# Reading the interface between a minibinder and HPr

One histidine distinguishes this site: the one on which our target, the phosphocarrier protein HPr of Enterobacterales, carries its phosphoryl group. Nearby lie methionines and a leucine, bordered by serines and positively charged side chains. Our binder has 69 residues in four helices.

Target sequence: MITSKIRFINPMGFHSRPCATFSKMAKKFNCNVRLVNKEKEADGKSMLALMKLGIVHDSTITLLCEGEQDKEASEILSQYLSTLVEEAG

Starting binder: SEAEARALISAMIDAHKSGDESRLSRLIERFLRILDSSKDPRITSIFEDALMSEENQPLLELINRRMNQ

Predicted starting complex, target first:
Amino acid sequence: MITSKIRFINPMGFHSRPCATFSKMAKKFNCNVRLVNKEKEADGKSMLALMKLGIVHDSTITLLCEGEQDKEASEILSQYLSTLVEEAG
Amino acid sequence: SEAEARALISAMIDAHKSGDESRLSRLIERFLRILDSSKDPRITSIFEDALMSEENQPLLELINRRMNQ
């Protein structure tokens, strides 16, 4: 199991578009992927579950990857979450 | 059921494409009730498979706004 703490910096938040993108990326890896915001947890392969987390700008979130490709998933997915920035407005 | 989930998401896509806002609003409310009450990943998967298409991204954004209200 790989655990990563991530600062989410997108001013637009973790809305439907990045949730869909993240879940699509996560589905490519042979491992369990979970994303945690405060007390809420979601299956990282479910965009609808991810949308319910309420992740906003400057949230500190936790990514957990467990399984055969957990290292690869952790590297790719954590980089996406930590570097995602959309133009405001 | 799975059949009901497929029918619902198809109707939502159709209502969105046709611009039938009244029908779409009713269908989205039913969708959200099912999403809140169901823990069945097969139901969620059916909804997500349909909504992952690029052509349905505006519908997905509308659903996201309704979830956050």
């Amino acid at each position: 199991m790989i655990t990563s703490k991530i600062r989410f910096i997108n001013p637009m938040g973790f809305h439907s578009r990045p949730c869909a993108t993240f879940s699509k990326m996560a589905k490519k890896f042979n491992c369990n992927v979970r994303l945690v915001n405060k007390e809420k947890e979601a299956d990282g392969k479910s965009m609808l579950a991810l949308m319910k987390l309420g992740i906003v700008h400057d949230s500190t979130i936790t990514l957990l990857c467990e399984g055969e490709q957990d290292k690869e998933a952790s590297e790719i997915l954590s980089q996406y979450l930590s570097t995602l920035v959309e133009e405001a407005g | 059921s799975e059949a009901e989930a497929r029918a619902l998401i198809s109707a939502m896509i159709d209502a969105h494409k046709s611009g039938d806002e009244s029908r779409l609003s009713r269908l989205i409310e039913r969708f959200l009730r099912i999403l809140d009450s169901s823990k069945d990943p097969r139901i969620t998967s059916i909804f997500e498979d349909a909504l992952m298409s690029e052509e349905n991204q505006p519908l997905l954004e509308l659903i996201n706004r309704r979830m956050n209200q």

Every structure and binding effect here is a model's prediction, and none is an experimental finding.

At the start, binder Glu48 hydrogen-bonds to target Ser46 and to the backbone of target Met47 and Leu48. Binder Phe31 and Leu35 rest against that same leucine, while helix 4 runs along target Ser16, Met51 and Lys52. Each round mutates the template, meaning the best binder so far.

## Helices 3 and 4

Problem 1. How does changing leucine 60 to methionine affect the bound state?

Solution. The bound state is predicted to be destabilised, so we keep the template. Binder Leu60, in helix 4, nestles against target Ser16, Met47 and Met51, whereas the variant cannot be placed reliably. Both side chains are hydrophobic, so leucine's branched, less flexible shape may be what counts.

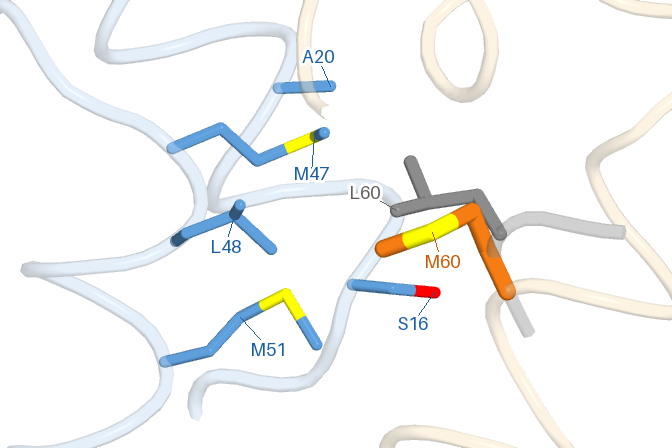
Leucine 60 to methionine, with the old side chain gray, the new one orange, and target residues including Ser16, Met47 and Met51 blue. In every panel, a dashed line is a polar contact in that particular model; the text counts only contacts that most of the models share.

Problem 2. Is leucine 51 to aspartate worth pursuing for binding?

Solution. No, it is predicted to bind worse. Binder Leu51, in helix 3, only grazes target Met47, yet with aspartate no dependable complex emerges. A charge may be costly in these greasy surroundings, or may disturb the binder's own packing.

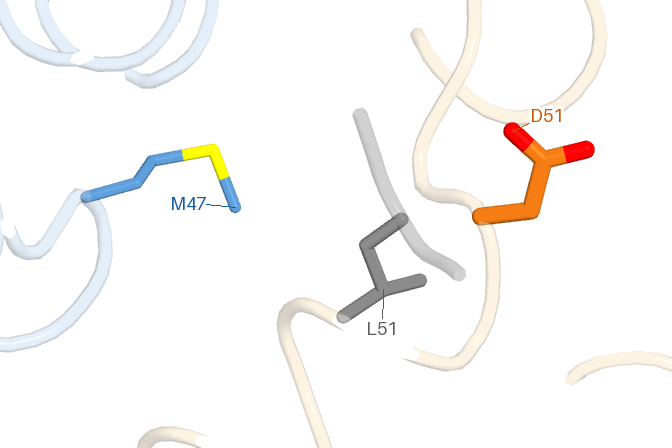
Leucine 51 to aspartate, beside target Met47.

Problem 3. How does leucine 51 to tryptophan, with glutamate 61 to tryptophan, compare with the template?

Solution. It probably underperforms the template. Binder Glu61, in helix 4, forms a salt bridge with target Arg17 that tryptophan cannot make, and the variant's position on HPr becomes uncertain. Lost charge or added bulk could be responsible, and we cannot separate the mutations.

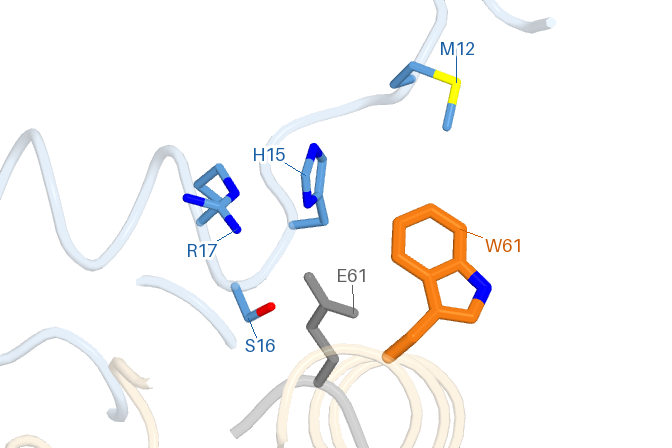
Glutamate 61 to tryptophan, near target His15, Ser16 and Arg17.

Problem 4. Does glutamate 48 to glutamine help or hurt?

Solution. It hurts, the model predicts. From helix 3, binder Glu48 bonds to target Ser46 and the backbone of Met47 and Leu48, but the glutamine variant finds no convincing fit. Glutamine is nearly the same size and uncharged, which suggests that this cluster of hydroxyl and backbone groups prefers a carboxylate.

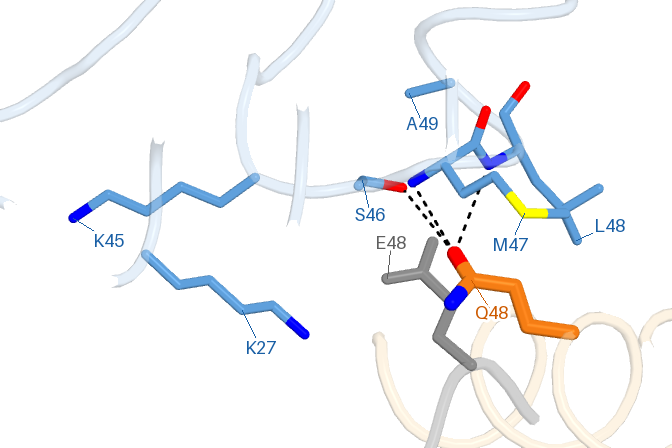
Glutamate 48 to glutamine, facing target Ser46, Met47 and Leu48.

## Around target Met51 and Lys52

Problem 5. True or false: with asparagine 68 to histidine, the binder no longer binds as well as the template?

Solution. False; it is now predicted to bind better, and becomes the template. Binder Asn68, at the end of helix 4, has no lasting contact, whereas histidine hydrogen-bonds to the backbone of target Met51, plausibly securing the helix tip. Elsewhere, binder Leu35 gains packing against target Lys52, and binder Glu61 a hydrogen bond to target Ser16.

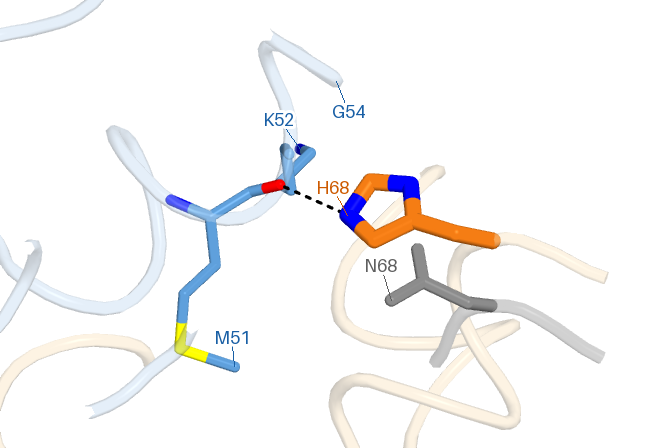
Asparagine 68 to histidine, near target Met51, Lys52 and Gly54.

Problem 6. Does the aspartate 36 to asparagine variant bind less well than the template?

Solution. No, it is expected to bind about as well, and the template stays. Either side chain merely brushes target Lys52 from helix 2, so the charge seems to matter little here. That lysine gains packing from binder His68 but loses a hydrogen bond to the backbone of binder Leu35.

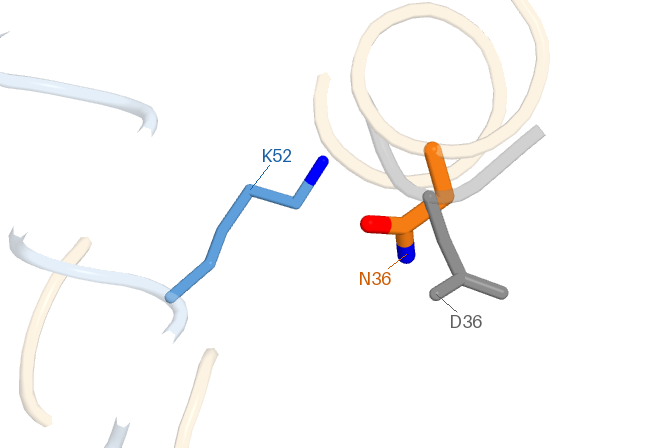
Aspartate 36 to asparagine, beside target Lys52.

## Target Met47 and the His15 loop

Problem 7. What does leucine 51 to phenylalanine do to the bound state?

Solution. The modelled bound state is destabilised, so leucine stays. Like leucine, the ring makes only glancing contact with target Met47 and Leu48. The contacts do not explain the loss.

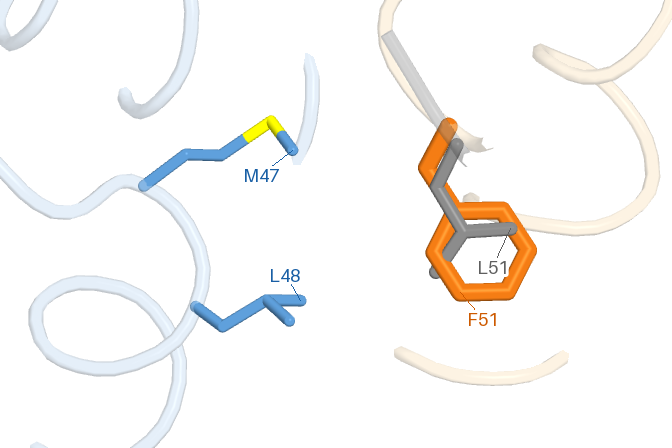
Leucine 51 to phenylalanine, near target Met47 and Leu48.

Problem 8. Is leucine 51 to phenylalanine worth pursuing when paired with asparagine 64 to tyrosine?

Solution. Yes, predicted binding improves, and both mutations enter the template. In helix 4, binder Tyr64 retains asparagine's contacts with target His15 and Met51 and also reaches target Phe14, a setting suited to an aromatic ring. Binder Asp36 gains a salt bridge to target Lys52, and binder Glu61 adds contacts with target His15 and the Ser16 backbone. Binder Phe51 still hardly meets HPr and is unfavourable alone, so the tyrosine probably drives the gain.

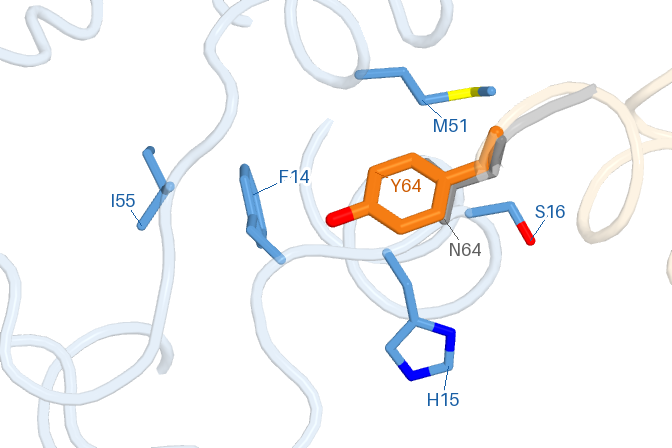
Asparagine 64 to tyrosine, among target Phe14, His15 and Met51.

## Target Ser46 and Ser16

Problem 9. How would you rate glutamate 48 to aspartate, with glutamate 61 to alanine, against the template?

Solution. The pair probably falls short, and is set aside. Binder Asp48 preserves glutamate's hydrogen bonds but no longer packs against target Met47. Binder Ala61 gives up the hydrogen bonds to target His15 and Ser16, along with the packing against that histidine. Either shortening, or their combination, could be the cause.

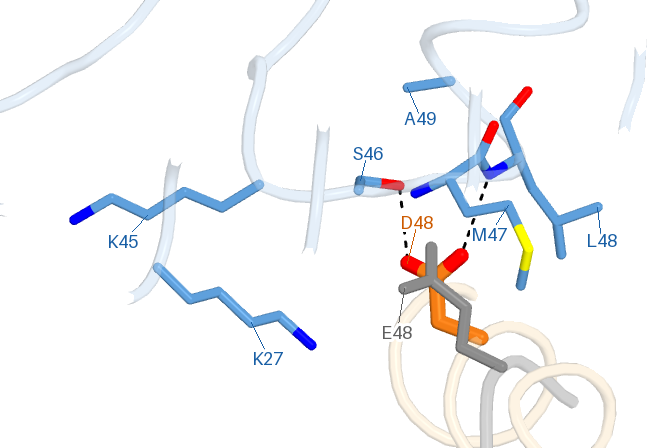
Glutamate 48 to aspartate, facing target Ser46, Met47 and Leu48.

Problem 10. Does glutamate 48 to leucine help or hurt?

Solution. It is predicted to hurt badly, so glutamate stays. Leucine's side chain cannot accept hydrogen bonds from target Ser46 or the adjoining backbone, and the model cannot settle on a complex. Presumably a hydrocarbon leaves those polar groups without a partner.

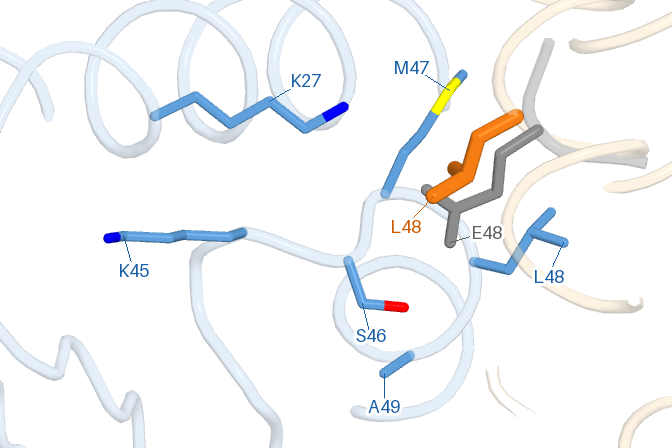
Glutamate 48 to leucine, near target Ser46, Met47 and Leu48.

Problem 11. True or false: with threonine 44 to methionine and glutamate 61 to serine, binding no longer matches the template's?

Solution. True, computed binding is weaker, and neither mutation is kept. In helix 3, binder Met44 reaches target Leu48 where threonine has no stable contact, and binder Phe47 joins it. Binder Ser61, however, loses touch with target His15 and Ser16. That loss may outweigh the new packing, or methionine may bring a cost of its own.

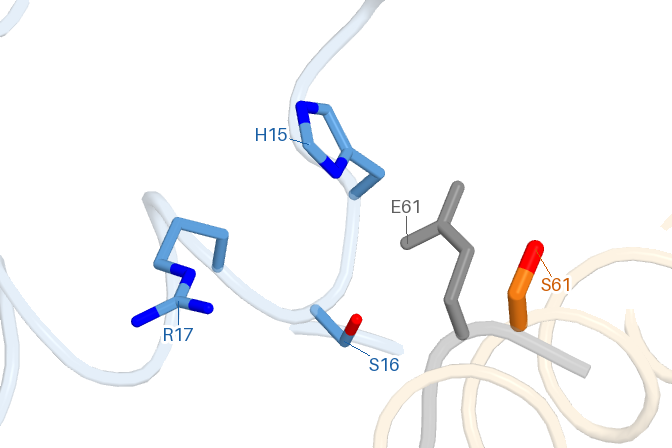
Glutamate 61 to serine, near target His15, Ser16 and Arg17.

## The binder's periphery and helix 3

Problem 12. With isoleucine 9 to alanine and asparagine 56 to tyrosine, does the variant bind less well than the template?

Solution. No, it is predicted to bind better, and both mutations carry forward. Neither position, in helix 1 and a loop respectively, steadily touches HPr before or after. Binder Thr44 and Gln57 gain packing against target Leu48 and Arg17, while binder Asp36, Met52 and Leu60 lose interactions with target Lys52, Met47 and Ser16, in that order. The binder may sit a little differently, but these contacts give no clear explanation.

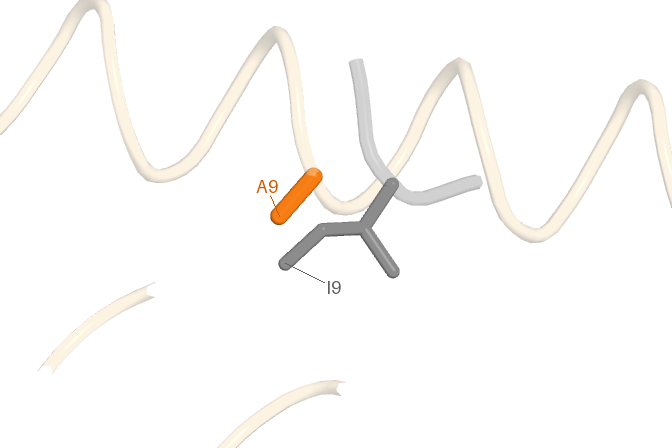
Isoleucine 9 to alanine, with no target residue close enough to draw.

Problem 13. How do alanine 3 to arginine and glutamate 48 to aspartate affect the bound state?

Solution. It is predicted to be stabilised, making this the template. Binder position 3, in helix 1, remains without a steady target contact. Binder Asp48 again keeps the hydrogen bonds while giving up packing against target Met47, and binder Thr44 leaves target Leu48. Recall that round 9 also contains this aspartate: the companion mutation and template differ, so we cannot credit aspartate alone.

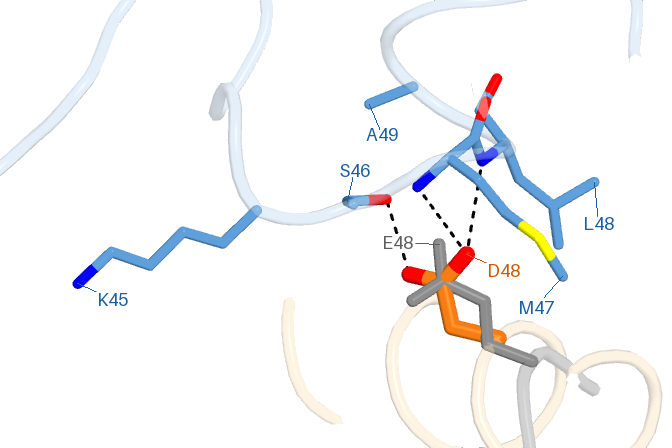
Glutamate 48 to aspartate, beside target Ser46, Met47 and Leu48.

Problem 14. Is methionine 52 to tyrosine worth pursuing?

Solution. Not for binding, which is predicted to be about unchanged, so methionine stays. This helix 3 position trades a faint touch on target Met47 for packing against target Lys24. An added contact need not bring an advantage.

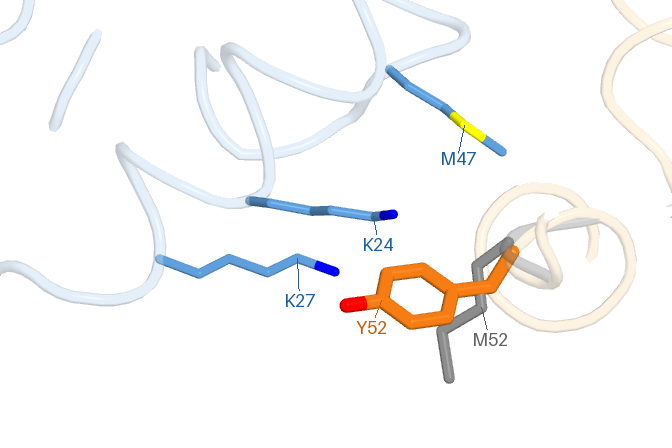
Methionine 52 to tyrosine, near target Lys24, Lys27 and Met47.

Problem 15. How does phenylalanine 47 to glutamate measure up to the template?

Solution. It probably underperforms by a wide margin, and is dropped. Binder Phe47 lies against target Leu48. Glutamate there bonds to target Ser46 and the backbone of Met47 and Leu48, while binder Asp48 loses its bonds to the serine and methionine. The neighbouring acids appear to compete for one site, and new packing by binder Thr44 and Met52 does not compensate.

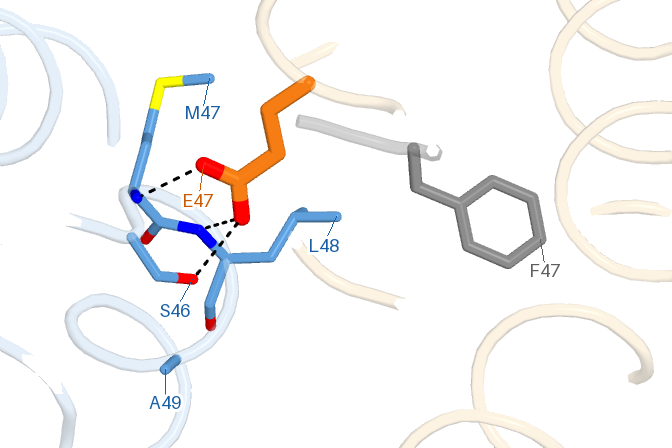
Phenylalanine 47 to glutamate, facing target Ser46, Met47 and Leu48.

Problem 16. Does aspartate 48 to isoleucine, with glutamate 61 to arginine, help or hurt?

Solution. It hurts predicted binding greatly, and the template stands. No trustworthy complex emerges. Isoleucine removes the carboxylate facing target Ser46, while arginine replaces the partner of target His15 and Ser16 with a positive charge near target Arg17. Both could contribute, the first echoing round 10.

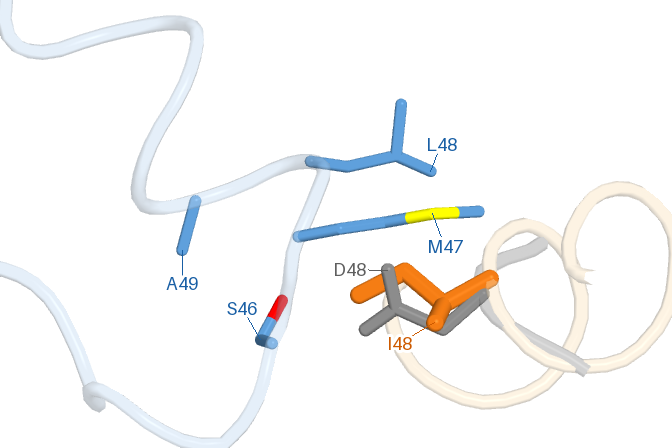
Aspartate 48 to isoleucine, laid onto the earlier design's pose beside target Ser46, Met47 and Leu48.

## Helices 4 and 2

Problem 17. True or false: with tyrosine 64 to asparagine and histidine 68 to aspartate, the binder holds HPr less well than the template does?

Solution. True, far less well in the model, so neither is adopted. Binder Asn64 cannot reach target Phe14, and binder Asp68 loses histidine's bond to the target Met51 backbone and its packing against Lys52. Binder Glu61 also stops packing against target His15. This agrees with rounds 5 and 8, though we cannot apportion the loss.

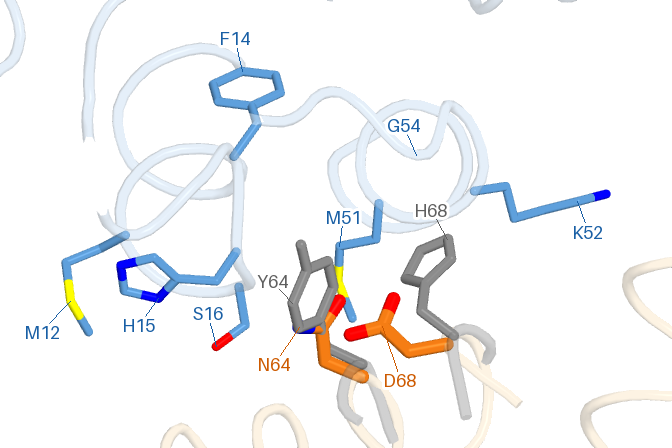
Tyrosine 64 to asparagine and histidine 68 to aspartate, with target Phe14, His15, Met51 and Lys52.

Problem 18. With glutamate 21 to serine and glutamate 61 to alanine, does the variant bind less well?

Solution. No, it is expected to bind about as well, and we retain the template. Binder position 21, in helix 2, has no persistent contact either way. Binder Ala61 only skims target Ser16, forfeiting the hydrogen bonds to it and His15. Those bonds seem dispensable in this template, unless binder Ser21 offsets their loss.

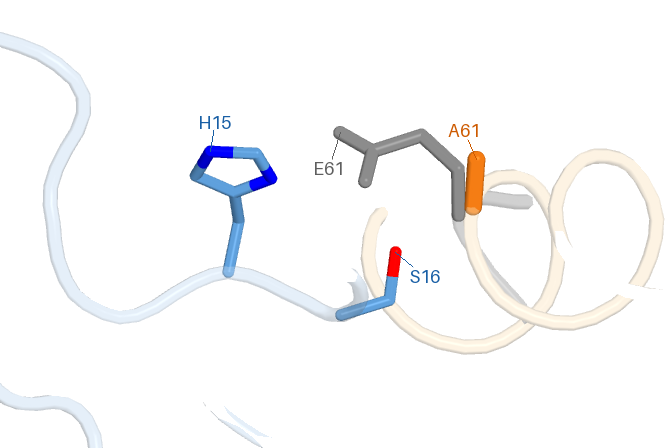
Glutamate 61 to alanine, beside target His15 and Ser16.

Problem 19. How would you characterise the bound state after leucine 35 to tyrosine and phenylalanine 51 to methionine?

Solution. It is predicted to be greatly destabilised, so the template stays. In helix 2, binder Tyr35 still rests against target Lys52 but loses the backbone hydrogen bond to it, instead bonding to target Ser46 and the Ala49 backbone. Both new side chains meet target Leu48, and binder Met52 gains packing, yet binder Glu54 and Gln57 let go of target Arg17. The binder may have shifted unfavourably, though neither mutation can be singled out.

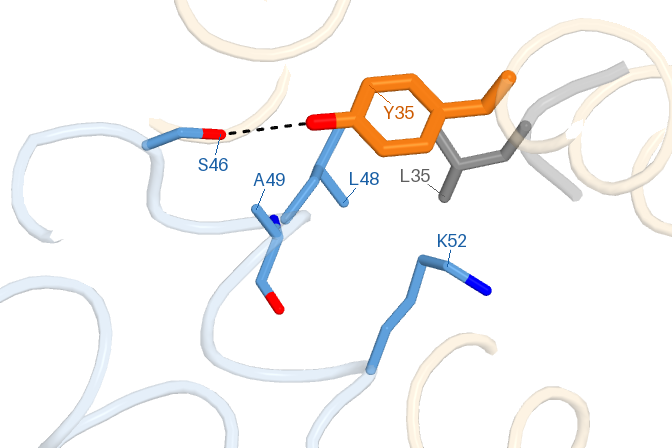
Leucine 35 to tyrosine, among target Ser46, Leu48, Ala49 and Lys52.

## The whole interface

The best design comes from round 13 and is predicted to bind far better than the start. Its new residues are Arg3, Ala9, Asp48, Phe51, Tyr56, Tyr64 and His68.

Final binder: SEREARALASAMIDAHKSGDESRLSRLIERFLRILDSSKDPRITSIFDDAFMSEEYQPLLELIYRRMHQ

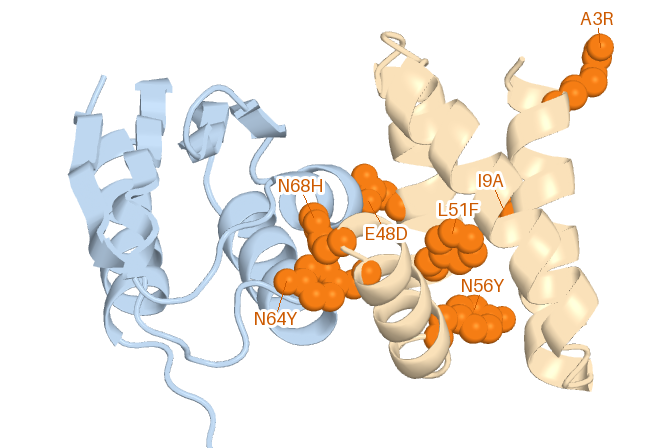
The final complex, with the target pale blue, the binder pale orange, and side chains that differ from the start as orange spheres.

So what does HPr want from a binder? The predictions favour a carboxylate at binder position 48, aspartate or glutamate, facing target Ser46 and the adjoining backbone. Around it they favour hydrophobic packing: binder Phe31 and Phe47 against target Leu48, binder Leu60 against target Met47, and binder Leu35 and Met67 against target Lys52. On helix 4, they favour a tyrosine at 64 spanning target Phe14, His15 and Met51, and a histidine at 68 bonding to that methionine's backbone. Glutamate at binder position 61 suits target His15 and Ser16, although it does not always appear necessary.

The predictions argue against a neutral side chain at binder position 48, a competing acid at 47, methionine at 60 and aspartate at 51. They also counsel caution with extra bulk at 35 or 51, since a variant can gain contacts on this surface and still be predicted to bind worse.